The target is 6,7-dimethyl-8-ribityllumazine synthase from Renibacterium salmoninarum, an enzyme of riboflavin biosynthesis. The binding site spans the faces of two helices and an adjoining strand with its loops. The binder is a 64-residue miniprotein of two helices.

Target sequence: MSGAGAPVSPQLNAKGLELVIIAASWHEKVMNGLLDGALRAARDAGIEEPRIVRVPGSFELPVAAARLAPDYDAVVALGVVIRGGTPHFEYVCQAATSGLTEVSVRTGVPVGFGLLTCDNDQQALDRAGLPAAPGFAGSKEDKGYEATSAALETALTLR

Starting binder sequence: GPSPEELKKMFQQALADALAEFNEIMEEYQSGGISDDEFMEALNEFMEENQAIFEQFAAMAANQ

A model of the two together, with the target as the first chain:
């Protein structure tokens, strides 16, 4: 995890792999953090311009992944679901999580899990790779980066 | 070592097994057999298992 320490591993080289990042739109601040993290991970791995696809919310992540996965080496799905903020919270969490997993089961294409399932706004902010700002110490985790690195590393193994 | 095709099938099977276990928990939840909190704990564990599967297959390539 990115929180307290620097990575100790050699840098990843995924140059030449096709990557699509699917990002929900709900909760702009958290989603900007997740997307920024994913883009940093892609750039660090040698992928300069991954495809970016936006969907309205986390419920739509599986259908987008299902349509895109056959054309890519790796997919990263980014979203946030917050108890009390997202209607039908447990259902959306279930549908997104199981649906994204099923895409990888069916296609063999890794789908990086940048989906945050949170009890409140602060948990989401804390995991979204956001920099420090007045009144905010910065995120403890960088989930967009982590999910993207995991997806690319797995894709290199399976190529 | 295993070929890329064999690794892909193993990856798919590992995820299929994890998903099958989670589907059983989803059925139990839908029948009222576990609480919202118990269900969310199981969902978080399922997500962690998925991450561990990704890490497992990354490590396998490093050991070839």
């Amino acid at each position: 995890m990115s929180g307290a320490g620097a990575p100790v591993s050699p840098q990843l080289n995924a140059k030449g792999l096709e990557l699509v990042i699917i990002a929900a739109s709900w909760h702009e601040k958290v989603m900007n953090g997740l997307l920024d993290g994913a883009l940093r991970a892609a750039r660090d791995a040698g992928i300069e311009e991954p495809r970016i696809v936006r969907v309205p919310g986390s419920f739509e992540l599986p259908v987008a992944a299902a349509r895109l996965a056959p054309d890519y080496d790796a997919v990263v799905a980014l979203g946030v679901v917050i108890r009390g903020g997202t209607p039908h919270f447990e259902y959306v969490c279930q549908a997104a999580t199981s649906g994204l997993t099923e895409v990888s089961v069916r296609t063999g294409v890794p789908v990086g899990f940048g989906l945050l399932t949170c009890d409140n706004d602060q948990q989401a902010l804390d995991r979204a790779g956001l920099p420090a700002a007045p009144g905010f110490a910065g995120s403890k985790e960088d989930k967009g980066y982590e999910a993207t690195s995991a997806a690319l590393e797995t894709a290199l193994t399976l190529r | 070592g295993p070929s890329p095709e064999e690794l892909k099938k193993m990856f798919q099977q590992a995820l299929a097994d994890a998903l099958a276990e989670f589907n059983e928990i989803m059925e139990e939840y839908q029948s009222g057999g576990i609480s919202d909190d118990e269900f969310m704990e199981a969902l978080n564990e399922f997500m962690e298992e998925n991450q561990a599967i990704f890490e497992q297959f990354a490590a396998m390539a490093a050991n070839q």

All structures and outcomes here are computed by a model, not measured. In the text, residues numbered up to 64 are the binder's, and higher numbers are the target's.

In the starting complex, the binder's first helix runs along the target helix that carries Glu90, Gln94, Thr101 and Val105, while its Phe11 rests against Pro110, Thr154 and Leu158. The second helix crosses from the target's Phe89 and Cys93, past Phe113 and Thr117, to the helix bearing Ala150 and Thr157. Each mutant is made from the running best, initially the starting design, and compared with it.

## Mutant 1

If the binder is altered by Asp36→Tyr + Asn44→His + Phe57→Ser + Ala58→Phe, it is predicted to bind far less strongly. The model cannot place it reliably on the target. In the starting design, Asp36 lies near the like-charged Glu90, Asn44 hydrogen-bonds to Thr117, Phe57 has a backbone hydrogen bond with Thr157, and Ala58 touches Glu153. Removing one ring and adding another next door could disturb the end of the second helix, but no single substitution can be blamed.

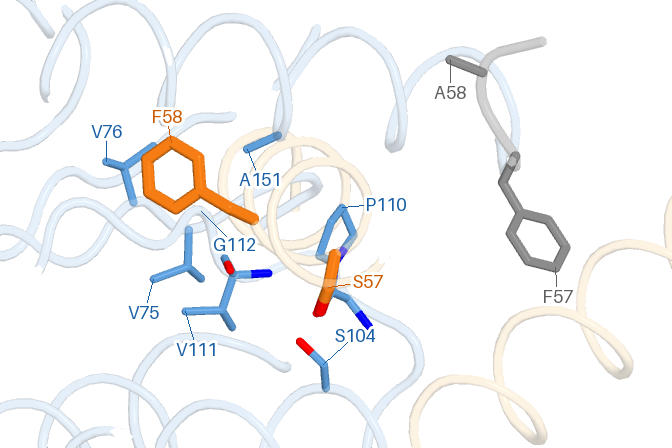
Ala58→Phe and Phe57→Ser laid onto the earlier pose near the target's Pro110, Val111 and Ala151, with old side chains gray, new ones orange and target residues blue. Dashes in these pictures mark polar contacts in a single prediction; a bond that most other predictions lack is treated as absent in the text.

## Mutant 2

Per the model, Lys8→Arg + Gln12→Glu + Gln30→His + Phe46→Tyr probably lowers affinity sharply. No dependable binding mode emerges. Originally, Lys8 and Gln12 lie against Gly108, Gln12 hydrogen-bonds to the backbone of Val105 and Arg106, Phe46 covers Thr97 and Thr101, and Gln30 has no lasting contact. Glutamate cannot donate hydrogen bonds to backbone carbonyls as glutamine can, which is one possible cause among several.

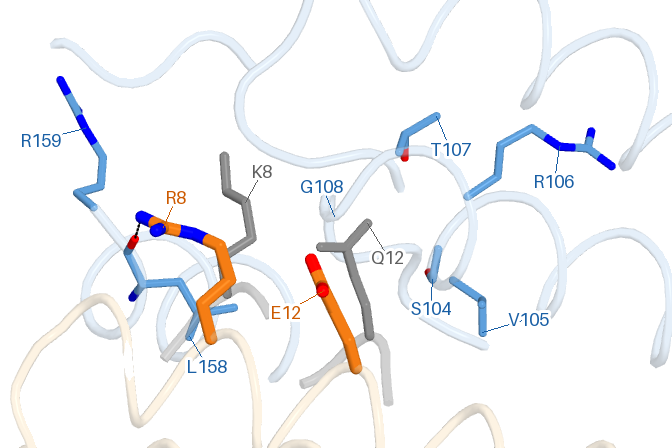
Gln12→Glu and Lys8→Arg beside the target's Val105, Arg106 and Gly108.

## Mutant 3

For Tyr29→Lys, the predicted consequence for complex formation is essentially no difference. The tyrosine leans on the target's Glu90, whereas the lysine finds no steady partner despite its complementary charge. Elsewhere, Phe11 and Ala61 gain contacts while Met26, Asn44 and Met47 lose some. The ring at this edge appears dispensable, but the substitution offers no advantage and is not kept.

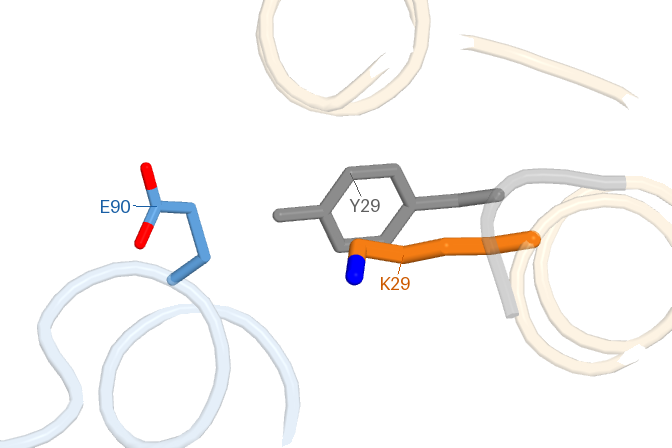
Tyr29→Lys next to the target's Glu90.

## Mutant 4

In short, Phe46→Leu likely gives much worse binding. Phenylalanine spans the target's Thr97 and Thr101, but leucine reaches only Thr97. Phe11, Phe22 and Leu43 pick up contacts, while Met26 leaves Ser98 and Tyr29 leaves Glu90. Threonine methyl groups offer a nonpolar surface, and a broad ring probably covers it better than a shorter, branched chain.

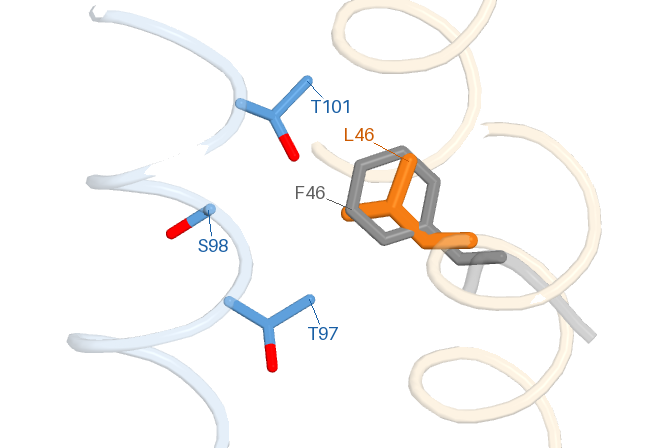
Phe46→Leu facing the target's Thr97, Ser98 and Thr101.

## Mutant 5

Should Met26→Tyr be made, recognition of the target is predicted to improve. Methionine lies against the target's Gln94 and Ser98. Tyrosine gives up Ser98 but both packs against Gln94 and hydrogen-bonds to it, and the binder's Phe22 now meets Gln94 too. A ring with a hydroxyl plausibly suits glutamine, which has a nonpolar stem and a polar tip. This mutant becomes the running best, and Tyr26 is carried forward.

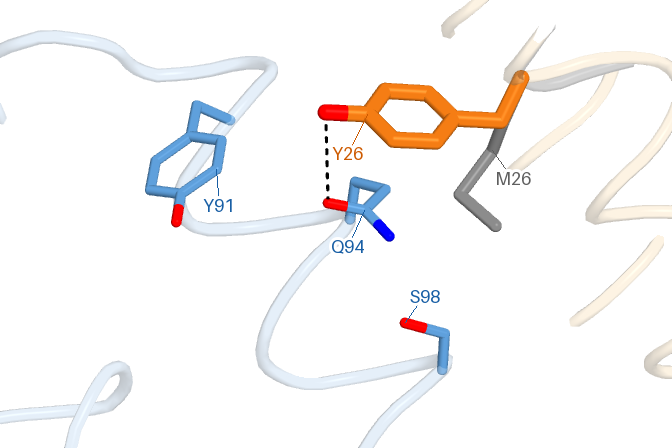
Met26→Tyr among the target's Tyr91, Gln94 and Ser98.

## Mutant 6

If Phe46→Leu is introduced into the Tyr26 design, the binder is expected to hold the target far less strongly. Leucine again keeps Thr97 and loses Thr101. New contacts from Leu19 to Thr101 and from Met47 to Thr117 do not compensate. The same result in both backgrounds strengthens the inference that the ring's reach matters.

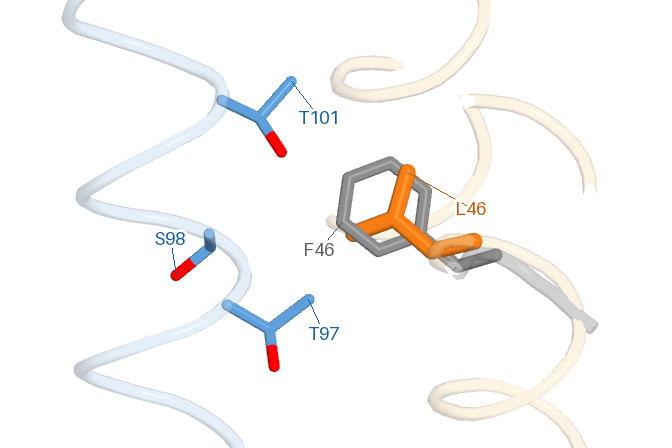
Phe46→Leu in the Tyr26 design, with the target's Thr97, Ser98 and Thr101.

## Mutant 7

According to the model, Met60→Ile probably leaves affinity about where it was. Methionine only grazes the target's Thr157, and isoleucine makes no persistent contact. There seems to be little to lose at this peripheral position, and Met60 stays.

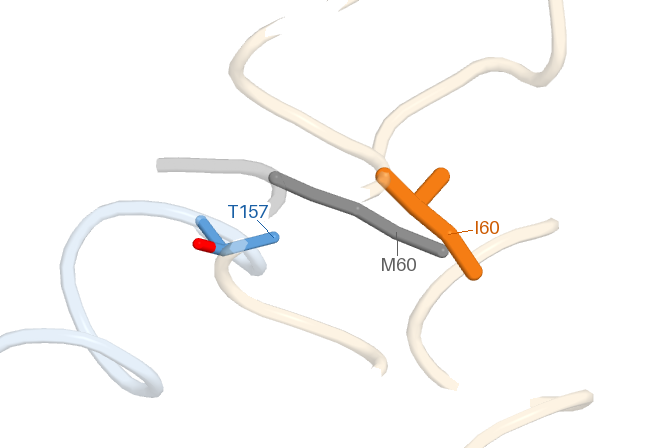
Met60→Ile near the target's Thr157.

## Mutant 8

Phe11→Ser has the predicted consequence of a large loss in complex formation. The phenylalanine fits against the target's Pro110, Thr154 and Leu158, a largely nonpolar patch where a loop meets a helix. With serine, the model no longer settles on a bound position. A small polar side chain presumably leaves the patch uncovered, which suggests that Phe11 anchors the first helix.

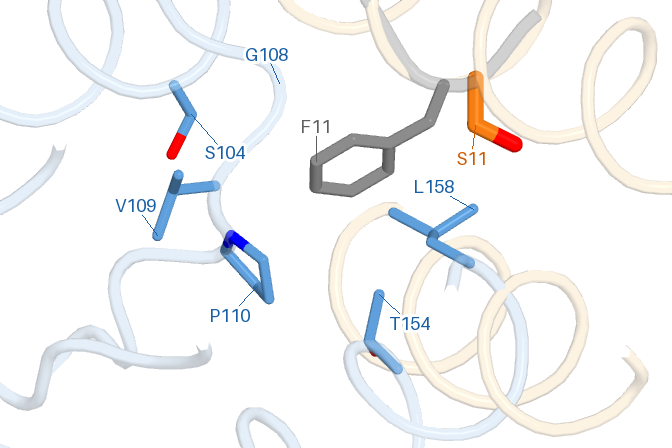
Phe11→Ser laid onto the earlier pose, with the target's Pro110, Thr154 and Leu158.

## Mutant 9

The brief verdict on Leu43→Ile is likely no change in binding. Both isomers sit against the target's Cys93 and Gln94, and Phe11 adds a contact with Gly108. The position seems to accept an aliphatic side chain of this size with either branching. The running best keeps leucine.

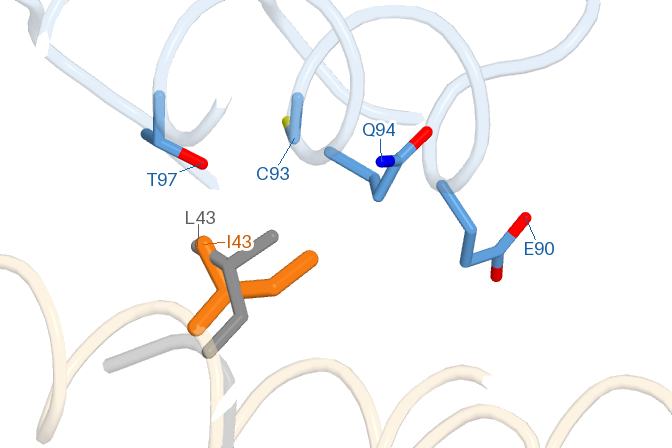
Leu43→Ile against the target's Cys93 and Gln94.

## Mutant 10

Should Ala16→Leu + Phe39→Tyr + Met47→Arg + Phe54→Trp be made, predicted recognition deteriorates severely. The mutant has no well-defined placement. In the running best, Ala16 touches Val105, Phe39 lies on Glu90 and Gln94, Met47 meets Phe113, and Phe54 nestles among Pro110, Val111, Ala150 and Ala151. Every replacement is larger, and arginine brings a charge, so crowding is plausible, although its source is unresolved.

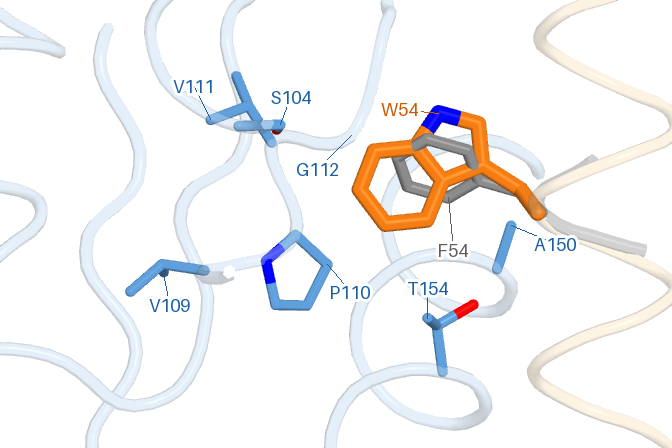
Phe54→Trp laid onto the earlier pose among the target's Pro110, Val111, Ala150 and Thr154.

## Mutant 11

If the binder carries Met47→Phe, it is predicted to bind much less strongly. The ring keeps methionine's contact with the target's Phe113 and adds Thr97 and Thr117, while Leu43 loses Gln94. The added contacts do not explain the decline. A rigid ring may fit poorly where a slender chain can adapt, and it offers the threonine hydroxyls no conventional hydrogen bond.

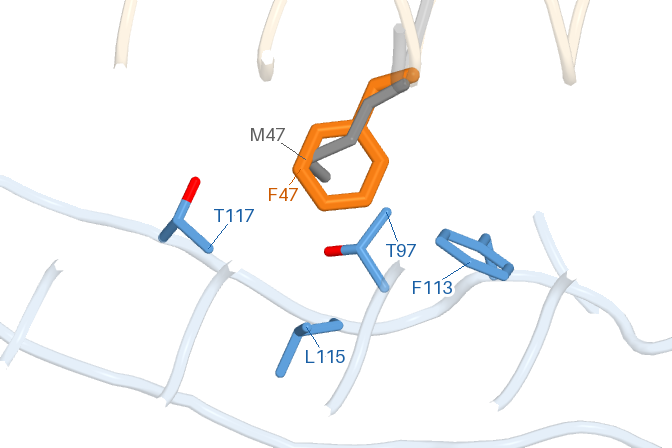
Met47→Phe among the target's Thr97, Phe113 and Thr117.

## Mutant 12

The model indicates that Leu15→Pro + Tyr26→Phe + Asp36→Glu + Phe54→Glu probably lowers affinity greatly. It yields no trustworthy complex. Proline tends to break a helix, here where Leu15 meets Thr101 and Ser104. Phe26 lacks the hydroxyl for bonding to Gln94, Glu36 retains the negative charge near Glu90, and Glu54 brings a charge to a nonpolar pocket. These possible costs cannot be separated.

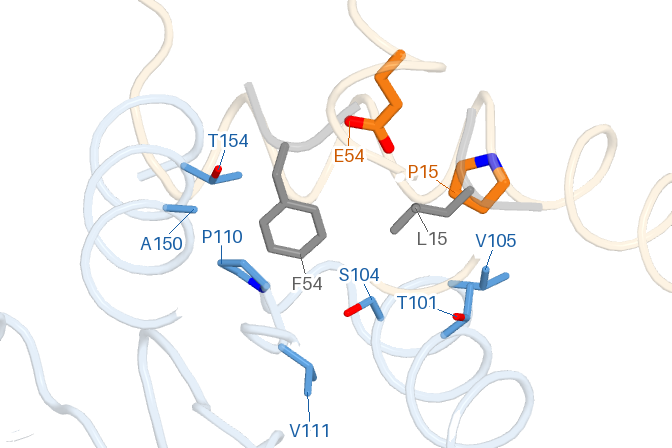
Phe54→Glu and Leu15→Pro laid onto the earlier pose, with the target's Thr101, Ser104, Pro110 and Ala150.

## Mutant 13

For Phe57→Trp, the computed effect on complex formation is a large loss. Phe57 has a backbone hydrogen bond with the target's Thr157, whereas tryptophan only brushes that residue. Because the bond involves the main chain, the larger ring may act indirectly, by shifting the end of the helix.

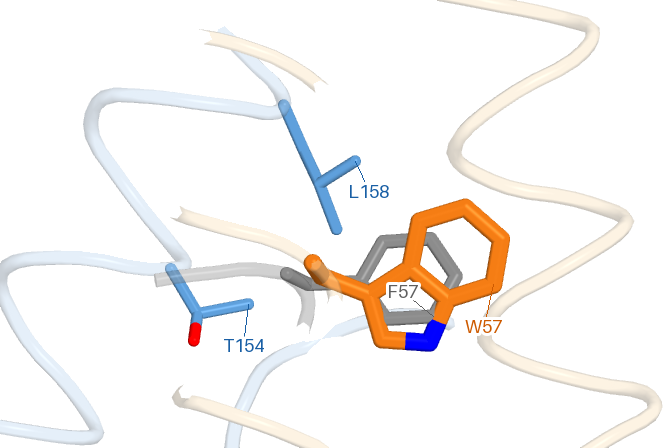
Phe57→Trp near the target's Thr154 and Leu158.

## Mutant 14

In summary, Pro4→Tyr + Asp36→Arg + Ala58→Arg + Ala61→Ser likely gives far worse binding. The model finds no convincing pose. Beforehand, Pro4 touches Arg159, Asp36 lies by Glu90, Ala58 meets Glu153, and Ala61 rests on Thr157 with a backbone hydrogen bond. The arginines could in principle pair with those glutamates, but charge complementarity does not rescue this combination, and the cause remains open.

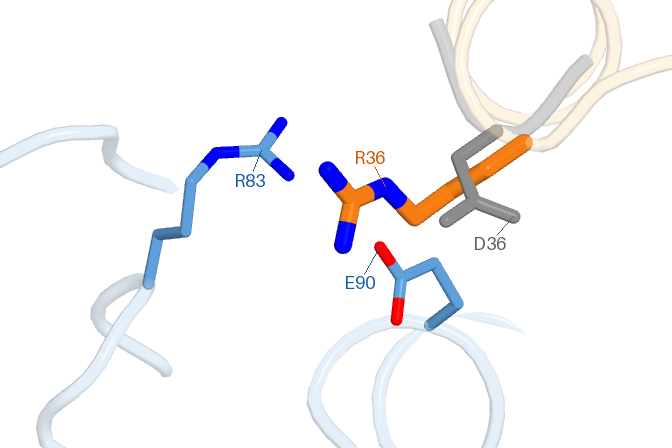
Asp36→Arg near the target's Arg83 and Glu90.

## Mutant 15

Should Leu15→Tyr be made, recognition is expected to deteriorate markedly. Tyrosine touches the target's Thr101 and Ser104, as leucine does. Phe11 gains Gly108 and Phe54 gains packing against Gly112 and Thr154, but Phe57 loses its backbone hydrogen bond with Thr157. The local contacts do not account for the result, though the extra bulk may change how the two helices sit.

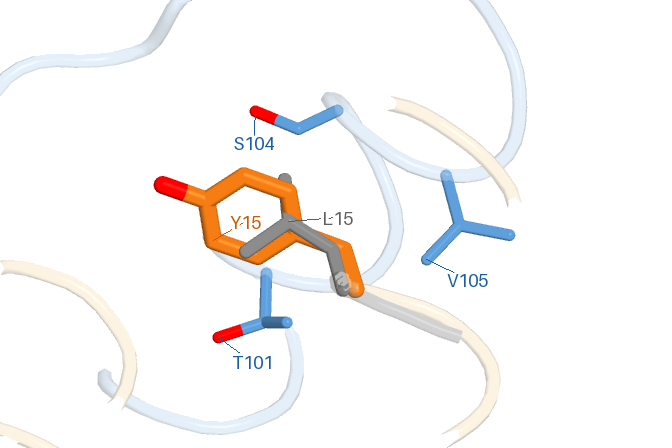
Leu15→Tyr beside the target's Thr101, Ser104 and Val105.

## Mutant 16

If Ala62→Phe is introduced, the binder is predicted to bind about as strongly as before. Alanine has no regular contact, while the ring reaches the target's Glu153. Resting against a charged residue at the rim probably buries little nonpolar surface. The substitution is not retained.

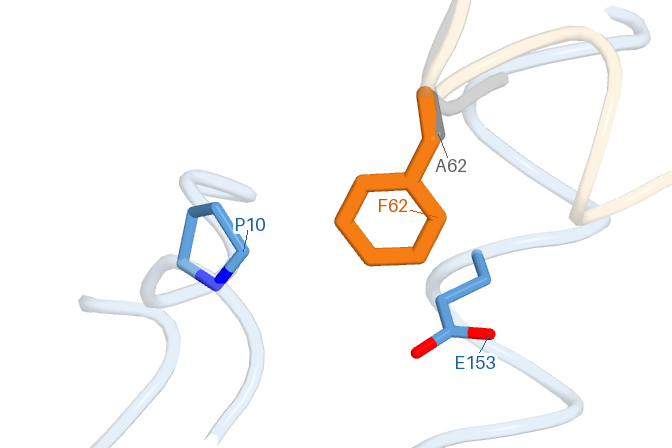
Ala62→Phe near the target's Pro10 and Glu153.

## Mutant 17

By the model's account, Ala16→Ser probably does not alter affinity appreciably. Either small side chain touches the target's Val105, and the hydroxyl gains no hydrogen bond with the target. The running best keeps alanine.

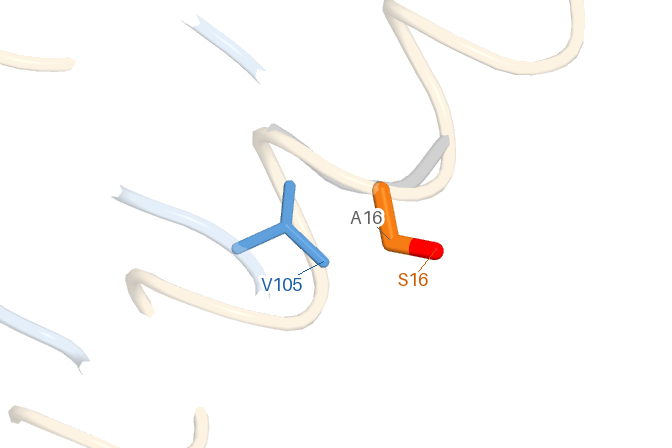
Ala16→Ser against the target's Val105.

## Mutant 18

For Asn44→His + Met47→Gln + Asn50→Val + Phe54→Leu, the predicted consequence for complex formation is a gain. His44 keeps asparagine's hydrogen bond to the target's Thr117 and adds one to its backbone. Gln47 still lies against Phe113 and now hydrogen-bonds to Thr97 and Thr117. Val50 gives up a hydrogen bond to Thr101 and scarcely reaches it. Leu54 retains Ala150 and the backbone bond with Thr154, but loses Pro110, Val111 and Ala151.

The new polar network plausibly outweighs these losses, and flexible glutamine may suit the threonines better than the ring of mutant 11. No substitution is isolated, however, and His44 also appears in the poorly performing mutant 1. All four are carried forward.

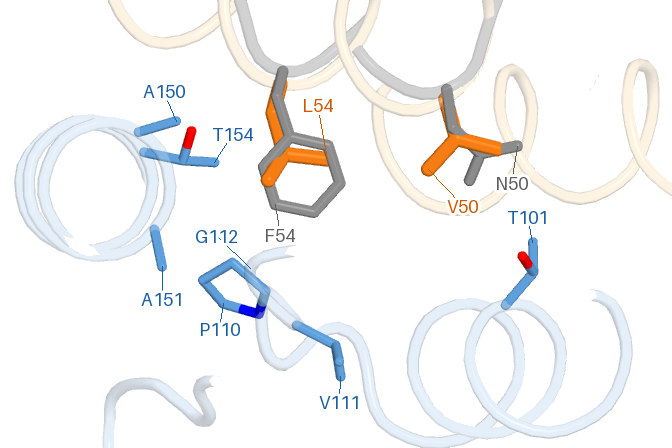
Phe54→Leu and Asn50→Val with the target's Thr101, Pro110, Val111, Ala150 and Thr154.

## The resulting design

Mutant 18 is the best design overall, differing from the start by Met26→Tyr + Asn44→His + Met47→Gln + Asn50→Val + Phe54→Leu. The model places it confidently and predicts far better binding than for the starting design.

Final binder sequence: GPSPEELKKMFQQALADALAEFNEIYEEYQSGGISDDEFMEALHEFQEEVQAILEQFAAMAANQ

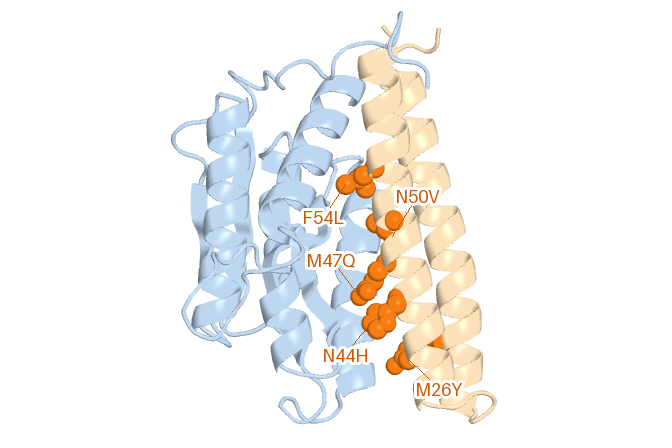
The whole final complex, with the target pale blue, the binder pale orange and side chains that differ from the start as orange spheres.

## What the target wants from a binder

The predictions favor nonpolar anchors of well-matched size: phenylalanine at binder position 11 against the target's Pro110, Thr154 and Leu158, phenylalanine at 46 across Thr97 and Thr101, and leucine at 15 against Thr101 and Ser104. Position 43 takes leucine or isoleucine, and phenylalanine is preferred to tryptophan at 57, where the backbone bond with Thr157 is made.

They also favor side chains that both pack and hydrogen-bond. Tyr26 against the target's Gln94 is supported on its own. His44 and Gln47 around Thr97 and Thr117 are supported only together with Val50 and Leu54.

The changes to avoid, on these predictions, are shrinking the rings at 11 and 46 and adding aromatic bulk at 15, 47 or 57, even where it creates contacts. Proline at 15 and charges at 47 or 54 are suspect, but were seen only in combinations. The substitutions tried singly at 16, 29, 60 and 62 make little computed difference, and no mutant shows a benefit from placing a positive charge near the target's Glu90.